Client: The target is ribosome association toxin RatA from an unclassified Cycloclasticus: MSLSSGFFMPNKSLLRLTYIISLMLLFHAATLYASEPPSVVVNYVDGAYTSNVSATINAKPDDIYRLLTSYDQLNAFSRLIKTSRLLPDQNLLLRLKVCFAFICFDKQQTLALTISKHSIAGHIIPEHSDFKSGWMKWQLSGNNNMSVIQFSSELTPDFWVPPIIGPLLIQYKLKREAQYSIQQLELLSTKQI

The starting minibinder is: QRLTLEELIEIAISVVKKVINNVDDDDDDDDDDDDDDKDDIRFMSVVIKAFAFAFVLYQQQQQ

Predicted starting complex, target first:
Amino acid sequence: MSLSSGFFMPNKSLLRLTYIISLMLLFHAATLYASEPPSVVVNYVDGAYTSNVSATINAKPDDIYRLLTSYDQLNAFSRLIKTSRLLPDQNLLLRLKVCFAFICFDKQQTLALTISKHSIAGHIIPEHSDFKSGWMKWQLSGNNNMSVIQFSSELTPDFWVPPIIGPLLIQYKLKREAQYSIQQLELLSTKQI
Amino acid sequence: QRLTLEELIEIAISVVKKVINNVDDDDDDDDDDDDDDKDDIRFMSVVIKAFAFAFVLYQQQQQ
């Protein structure tokens, strides 16, 4: 790509440097204006599915916390949750619906919660769940303009999963649903509900 | 080059894992509507194609 110098260009090295600096400034401005996508890592090891999510959301932590603690309305941001309800013992009952195209599966997950100002943790109660074991944790931080969310989970099913194909499909779904939930948390929190 | 069925299956798994890892990268200029069924079908098609290809290669090696 050759440029004809027909303007006031006393030095080609200076012009190239100015051009490079301008491109770097444009690149930095674009990255600052567009929010970064969530970091979502899912794995399958020894029958257990792990998810690790890190995201920055353009909303206050208090607004995100309100959504995460609306225990009877968790399906507002999660498509995996068909219904959710907080029971008297701080046990969270989740009825899950997981679909792969037109085939859907209904599962139950009951979590014993530990709730604080900036985090929510839960451990699966196996006797009331379709899971042998598992846990989840949300952690929130940030300021009046943005939140940093960290979510981790591990789940071991107590149901048969087709070998090879099943774990791949489940990992795909966990990743897509995590991405969706982060987008919904941002959307719902910016509507100031 | 002759590969065992297990090796071909591992290659297919690796291909699918790369698709999973790239889901958040680029491929969404169209969107993200509420067409999750279409995305599920596309992913299932990738899985089917990867394992069907591995099976075809295995059978050709047996001849």

Consultant: Every structure and binding outcome here is a prediction, with no experimental measurement behind it.

Client: If we swap in I20L and V47F, does the binder hold onto the target any differently?

Consultant: Yes, its predicted hold weakens. The changes reshape a hydrophobic side chain in helix 1 and enlarge one in helix 2. Neither design can be placed reliably on the target, so contacts offer no explanation. The starting design remains our template, the best so far.

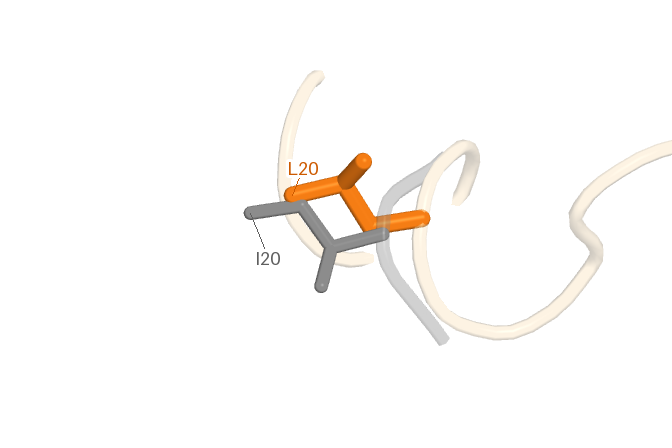
I20L is shown with the old side chain gray and the new one orange; target residues, blue in close-ups, are too distant to appear here. Dashes in these pictures mark polar contacts in a single prediction; the text follows the consensus of the predictions, so the two can differ.

Client: Do K17E and F43I sacrifice binding strength?

Consultant: Yes, predicted strength falls. This candidate reverses a charge in helix 1 and removes an aromatic ring from helix 2. Its position on the target is still uncertain, and neither change can be blamed alone. The template stays.

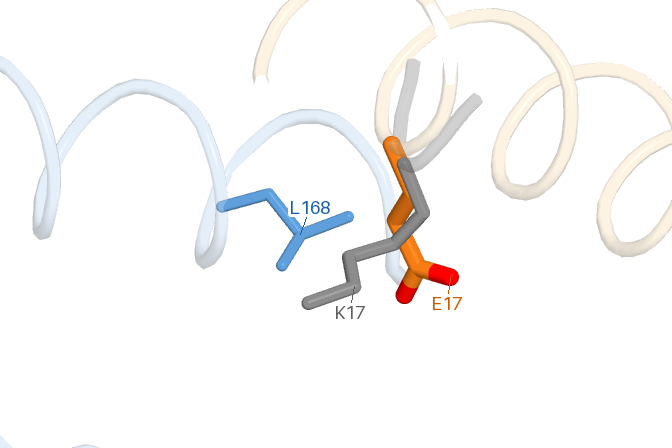
K17E is shown with target Leu168.

Client: Does D37S confer improved recognition of the target?

Consultant: Yes, predicted recognition improves, and the binder now adopts a credible pose. Its new Ser37, in helix 2, only grazes target Ala101, which hardly explains the gain. Removing a negative charge from a very acidic stretch may help that region settle. D37S enters the template.

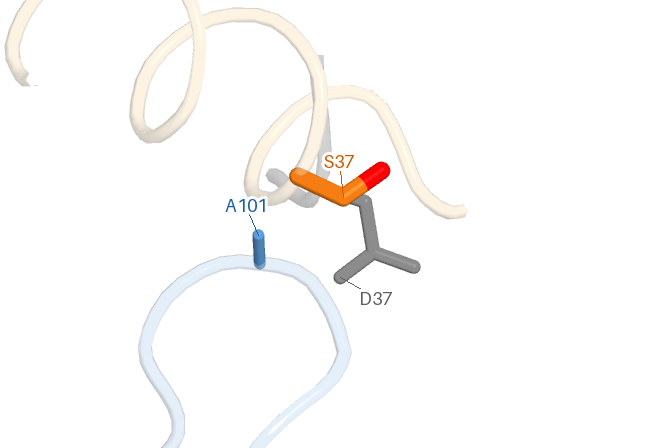
D37S is shown with target Ala101.

Client: How does D30S alter the way the binder recognises the target?

Consultant: Modelled recognition improves. This loop position has no lasting target contact as either aspartate or serine, so the benefit may be indirect, perhaps less repulsion among the binder's aspartates. D30S is carried forward too.

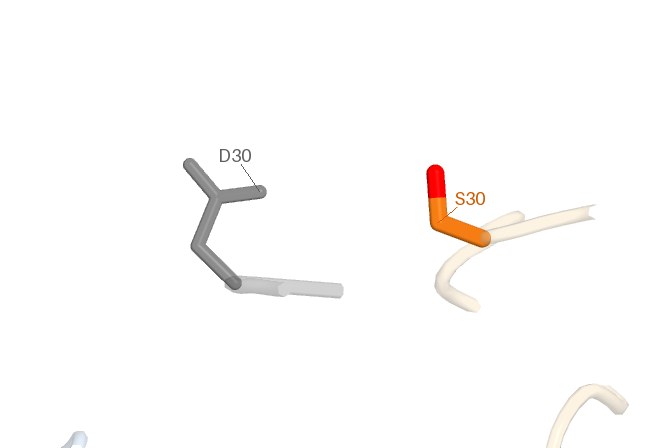
D30S is shown with no target residue near enough to draw.

Client: Does N21Q leave binding intact?

Consultant: Yes, predicted binding is essentially untouched. Either helix 1 residue hydrogen-bonds to target Lys175 through its backbone, which may explain why a longer side chain is tolerated. Binder Lys17 loses its contacts with target Val42, Leu168 and Gln171, without evident cost. The template keeps Asn21.

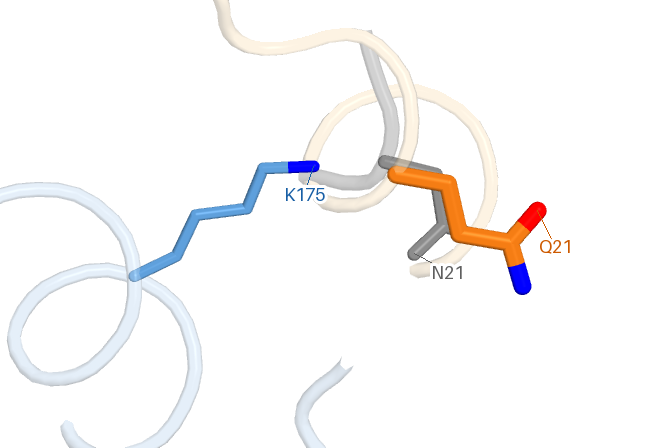
N21Q is shown with target Lys175.

Client: What's K17N likely to do to binding?

Consultant: It is predicted to diminish it greatly. In the template, Lys17 reaches from helix 1 to hydrogen-bond with the target's Val42 backbone and Gln171, while resting against Leu168. The shorter, neutral asparagine only brushes the latter two, and binder Val23 loses its packing against target Tyr172 and Arg176. Since N21Q sheds the lysine's contacts harmlessly, this wider loosening may matter. Lys17 stays.

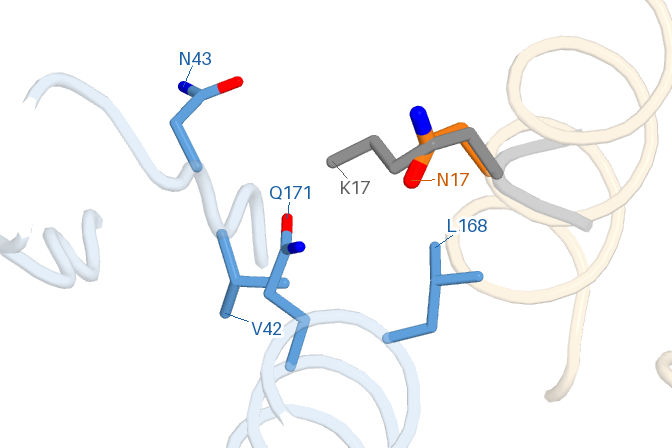
K17N is shown with target Val42, Asn43, Leu168 and Gln171.

Client: With K17V swapped in, does the binder hold on any differently?

Consultant: Yes, it loses much of its predicted hold and has no dependable pose. Valine is short, lacks lysine's hydrogen-bonding tip and suits helices less well, any of which could contribute. The template is unchanged.

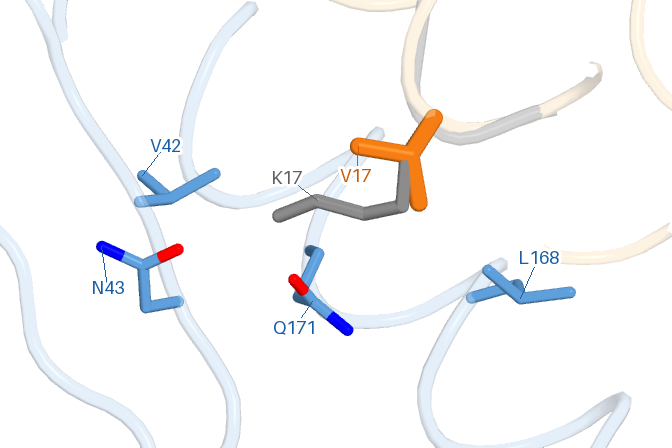
K17V is overlaid on the template's pose, with target Val42, Asn43, Leu168 and Gln171.

Client: Do K17L and D36E sacrifice binding strength?

Consultant: Yes, computed strength drops sharply, and the binder's placement becomes uncertain. Leucine cannot supply lysine's charge or side-chain hydrogen bonds. In helix 2, the template's Asp36 forms salt bridges with target Arg79 and Arg176, and glutamate carries that charge farther out. Either change could be responsible, and neither is kept.

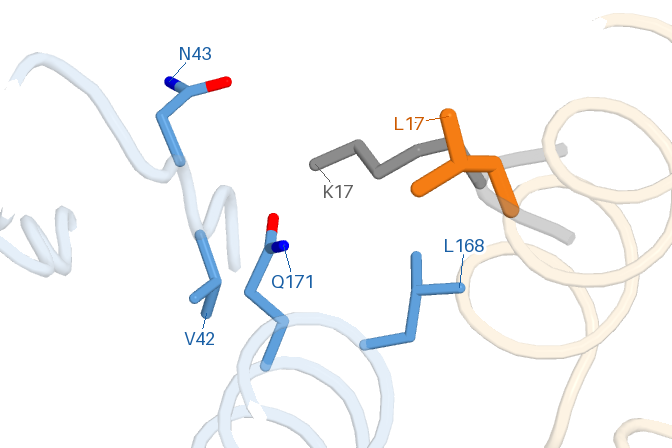
K17L is shown with target Val42, Asn43, Leu168 and Gln171.

Client: Do D24N and I41M confer improved recognition?

Consultant: No, predicted recognition is about the same. Binder loop residue 24 skims target Gln179 either way. In helix 2, Met41 settles against target Ala101, which isoleucine scarcely reaches. Binder Asp36 gains a salt bridge to target Lys173, while binder Lys17 slips off target Leu168. These shifts bring no clear advantage, so the template stands.

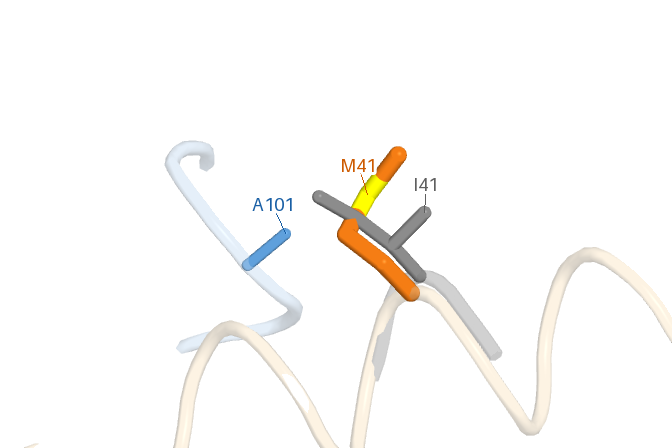
I41M is shown with target Ala101.

Client: How does D36S alter recognition?

Consultant: Predicted recognition worsens greatly, leaving no reliable pose. Neutral serine cannot replace the salt bridges to target Arg79 and Arg176. Their attraction apparently outweighs any repulsion from nearby target Glu177. The same substitution helps at binder positions 30 and 37, but this aspartate has charged partners and stays in the template.

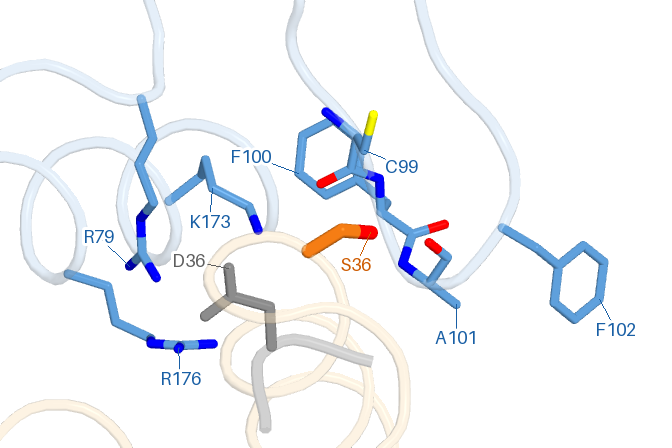
D36S is overlaid on the template's pose, with target residues including Arg79, Lys173 and Arg176.

Client: Does F43L leave binding intact?

Consultant: No, it severely impairs predicted binding. The template's Phe43, in helix 2, lies against target Leu169 and Tyr172, whereas this candidate has no convincing placement. Leucine is also hydrophobic, so the broad, flat ring probably matters. Phe43 is retained.

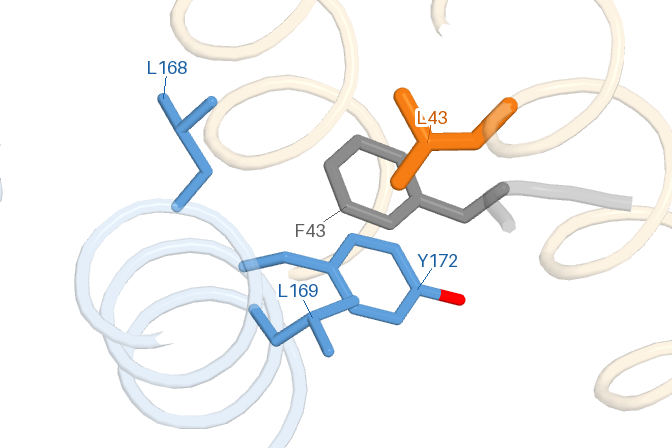
F43L is overlaid on the template's pose, with target Leu168, Leu169 and Tyr172.

Client: What's I20L alone likely to do to binding?

Consultant: The expected effect is a large loss. Binder Ile20 nestles against target Leu168, Gln171 and Tyr172. Leucine keeps the latter two and the backbone hydrogen bond to target Lys175, but packs against that lysine instead of Leu168. Isoleucine's branching seems to fit this hydrophobic patch better, and the template keeps it.

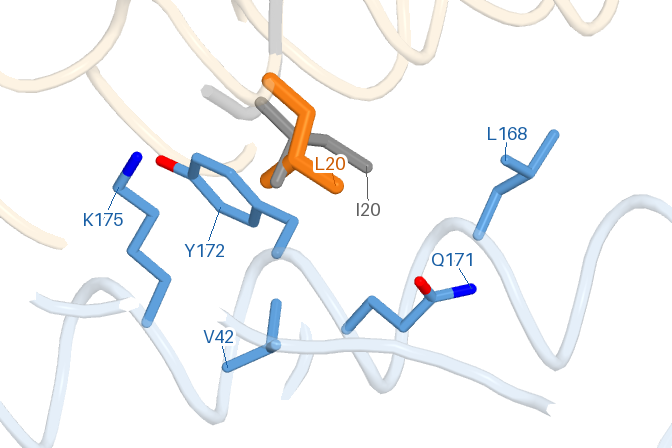
I20L is shown with target Val42, Leu168, Gln171, Tyr172 and Lys175.

Client: If we swap in D24G, does the binder hold on any differently?

Consultant: Yes, it is predicted to hold on better. The loop aspartate only skims target Gln179; glycine lightly touches both that residue and target Pro37, while binder Lys17 stops packing against target Leu168. These contacts explain little. The earlier candidate with Asn24 also removes the charge, without a gain, so glycine's backbone freedom may be what helps. D24G joins the template.

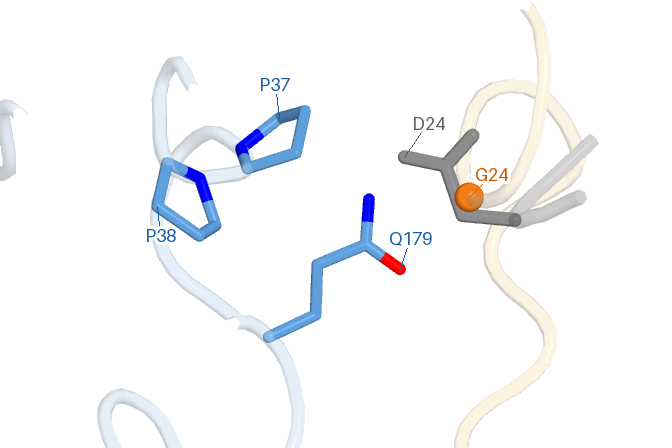
D24G is shown with target Pro37, Pro38 and Gln179.

Client: Does F43Y sacrifice binding strength?

Consultant: Yes, much of the predicted strength goes, along with a trustworthy pose. Tyrosine keeps the ring that meets target Leu169 and Tyr172 but adds a hydroxyl, which may be too bulky or polar there. Together with F43L, this suggests a close fit for phenylalanine, which stays.

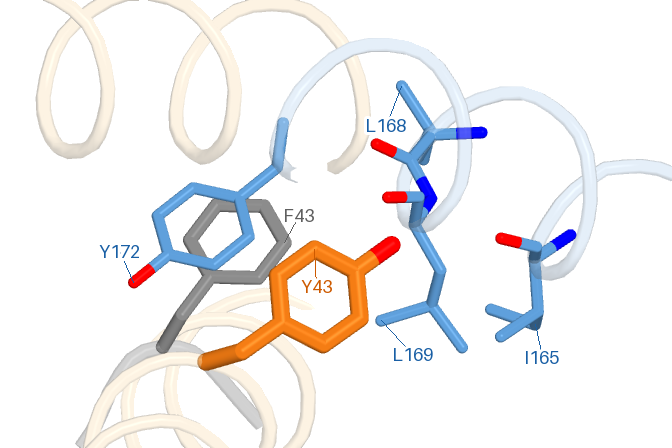
F43Y is overlaid on the template's pose, with target Ile165, Leu168, Leu169 and Tyr172.

Client: Does D29V confer improved recognition?

Consultant: No, modelled recognition is essentially unaffected. The loop aspartate has no stable target partner, whereas valine rests against target Tyr180 and Gln183. However, binder Ile20 loses its backbone hydrogen bond to target Lys175, possibly offsetting the new packing. The template keeps Asp29.

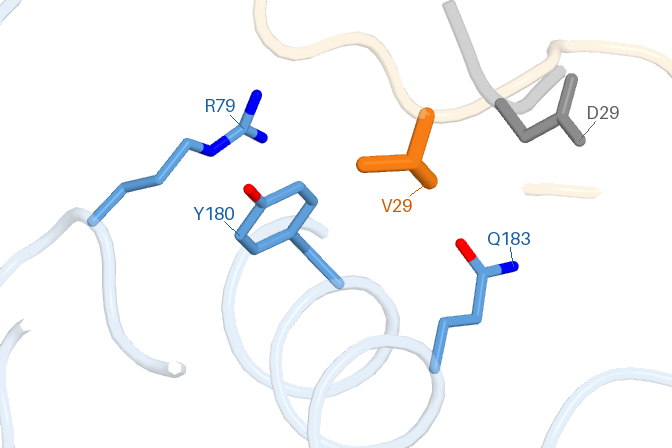
D29V is shown with target Arg79, Tyr180 and Gln183.

Client: How do S37N and F53K alter recognition?

Consultant: Predicted recognition improves, and both helix 2 changes are kept. Where binder Ser37 grazes target Ala101, the longer Asn37 lies against target Phe102. Binder position 53 makes no persistent target contact either way, though lysine may suit a water-facing site better. Because the changes come together, neither earns the credit alone.

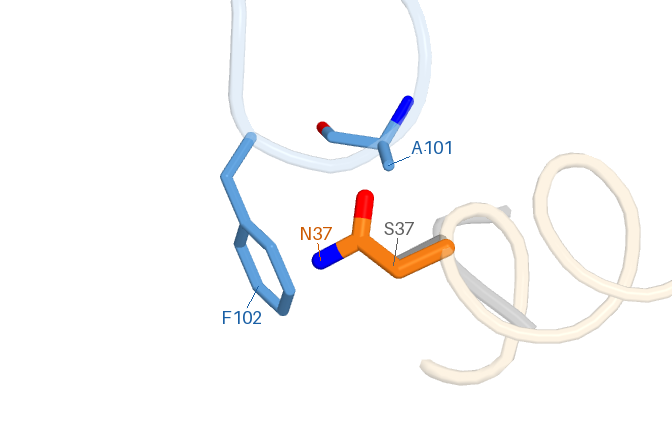
S37N is shown with target Ala101 and Phe102.

Client: Which design is best overall?

Consultant: The one carrying D24G, D30S, D37N and F53K relative to the start. It has a confidently modelled interface and far better predicted binding than the starting design: QRLTLEELIEIAISVVKKVINNVGDDDDDSDDDDDDNKDDIRFMSVVIKAFAKAFVLYQQQQQ

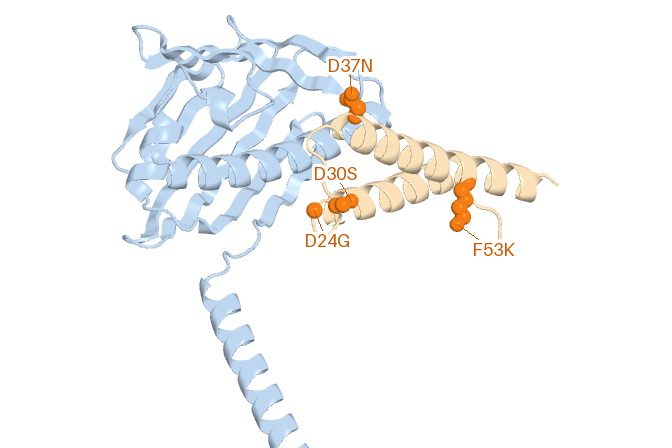
The final complex shows the target in pale blue and the binder in pale orange, with side chains that differ from the start as orange spheres.

Client: What does this target want from a binder?

Consultant: The predictions favor closely fitted hydrophobic packing beside a set of salt bridges. Binder Ile20 and Phe43 cover the target's helical patch around Leu168, Leu169 and Tyr172, and even similar side chains fare poorly. Binder Ile13, Val16, Val47 and Phe51 extend the packing across target Ile164, Ile165 and Leu168, while binder Val23 meets target Tyr172 and binder Met44 meets target Phe100. No candidate isolates those supporting positions.

The target's Arg79, Lys173 and Arg176 favor acidic partners, supplied by binder Asp36 and, judging from contacts alone, Asp39 and Asp40. Binder position 17 favors lysine, long and positive enough to donate hydrogen bonds to the target's Val42 backbone and Gln171. Where binder aspartates have little to engage, neutral residues can help, as Gly24, Ser30 and Ser37 do.

The predictions argue against replacing binder Lys17, reshaping Ile20 or Phe43, or neutralising Asp36. They also caution against counting on extra packing, since the candidates with Met41 or Val29 add it without improving predicted binding.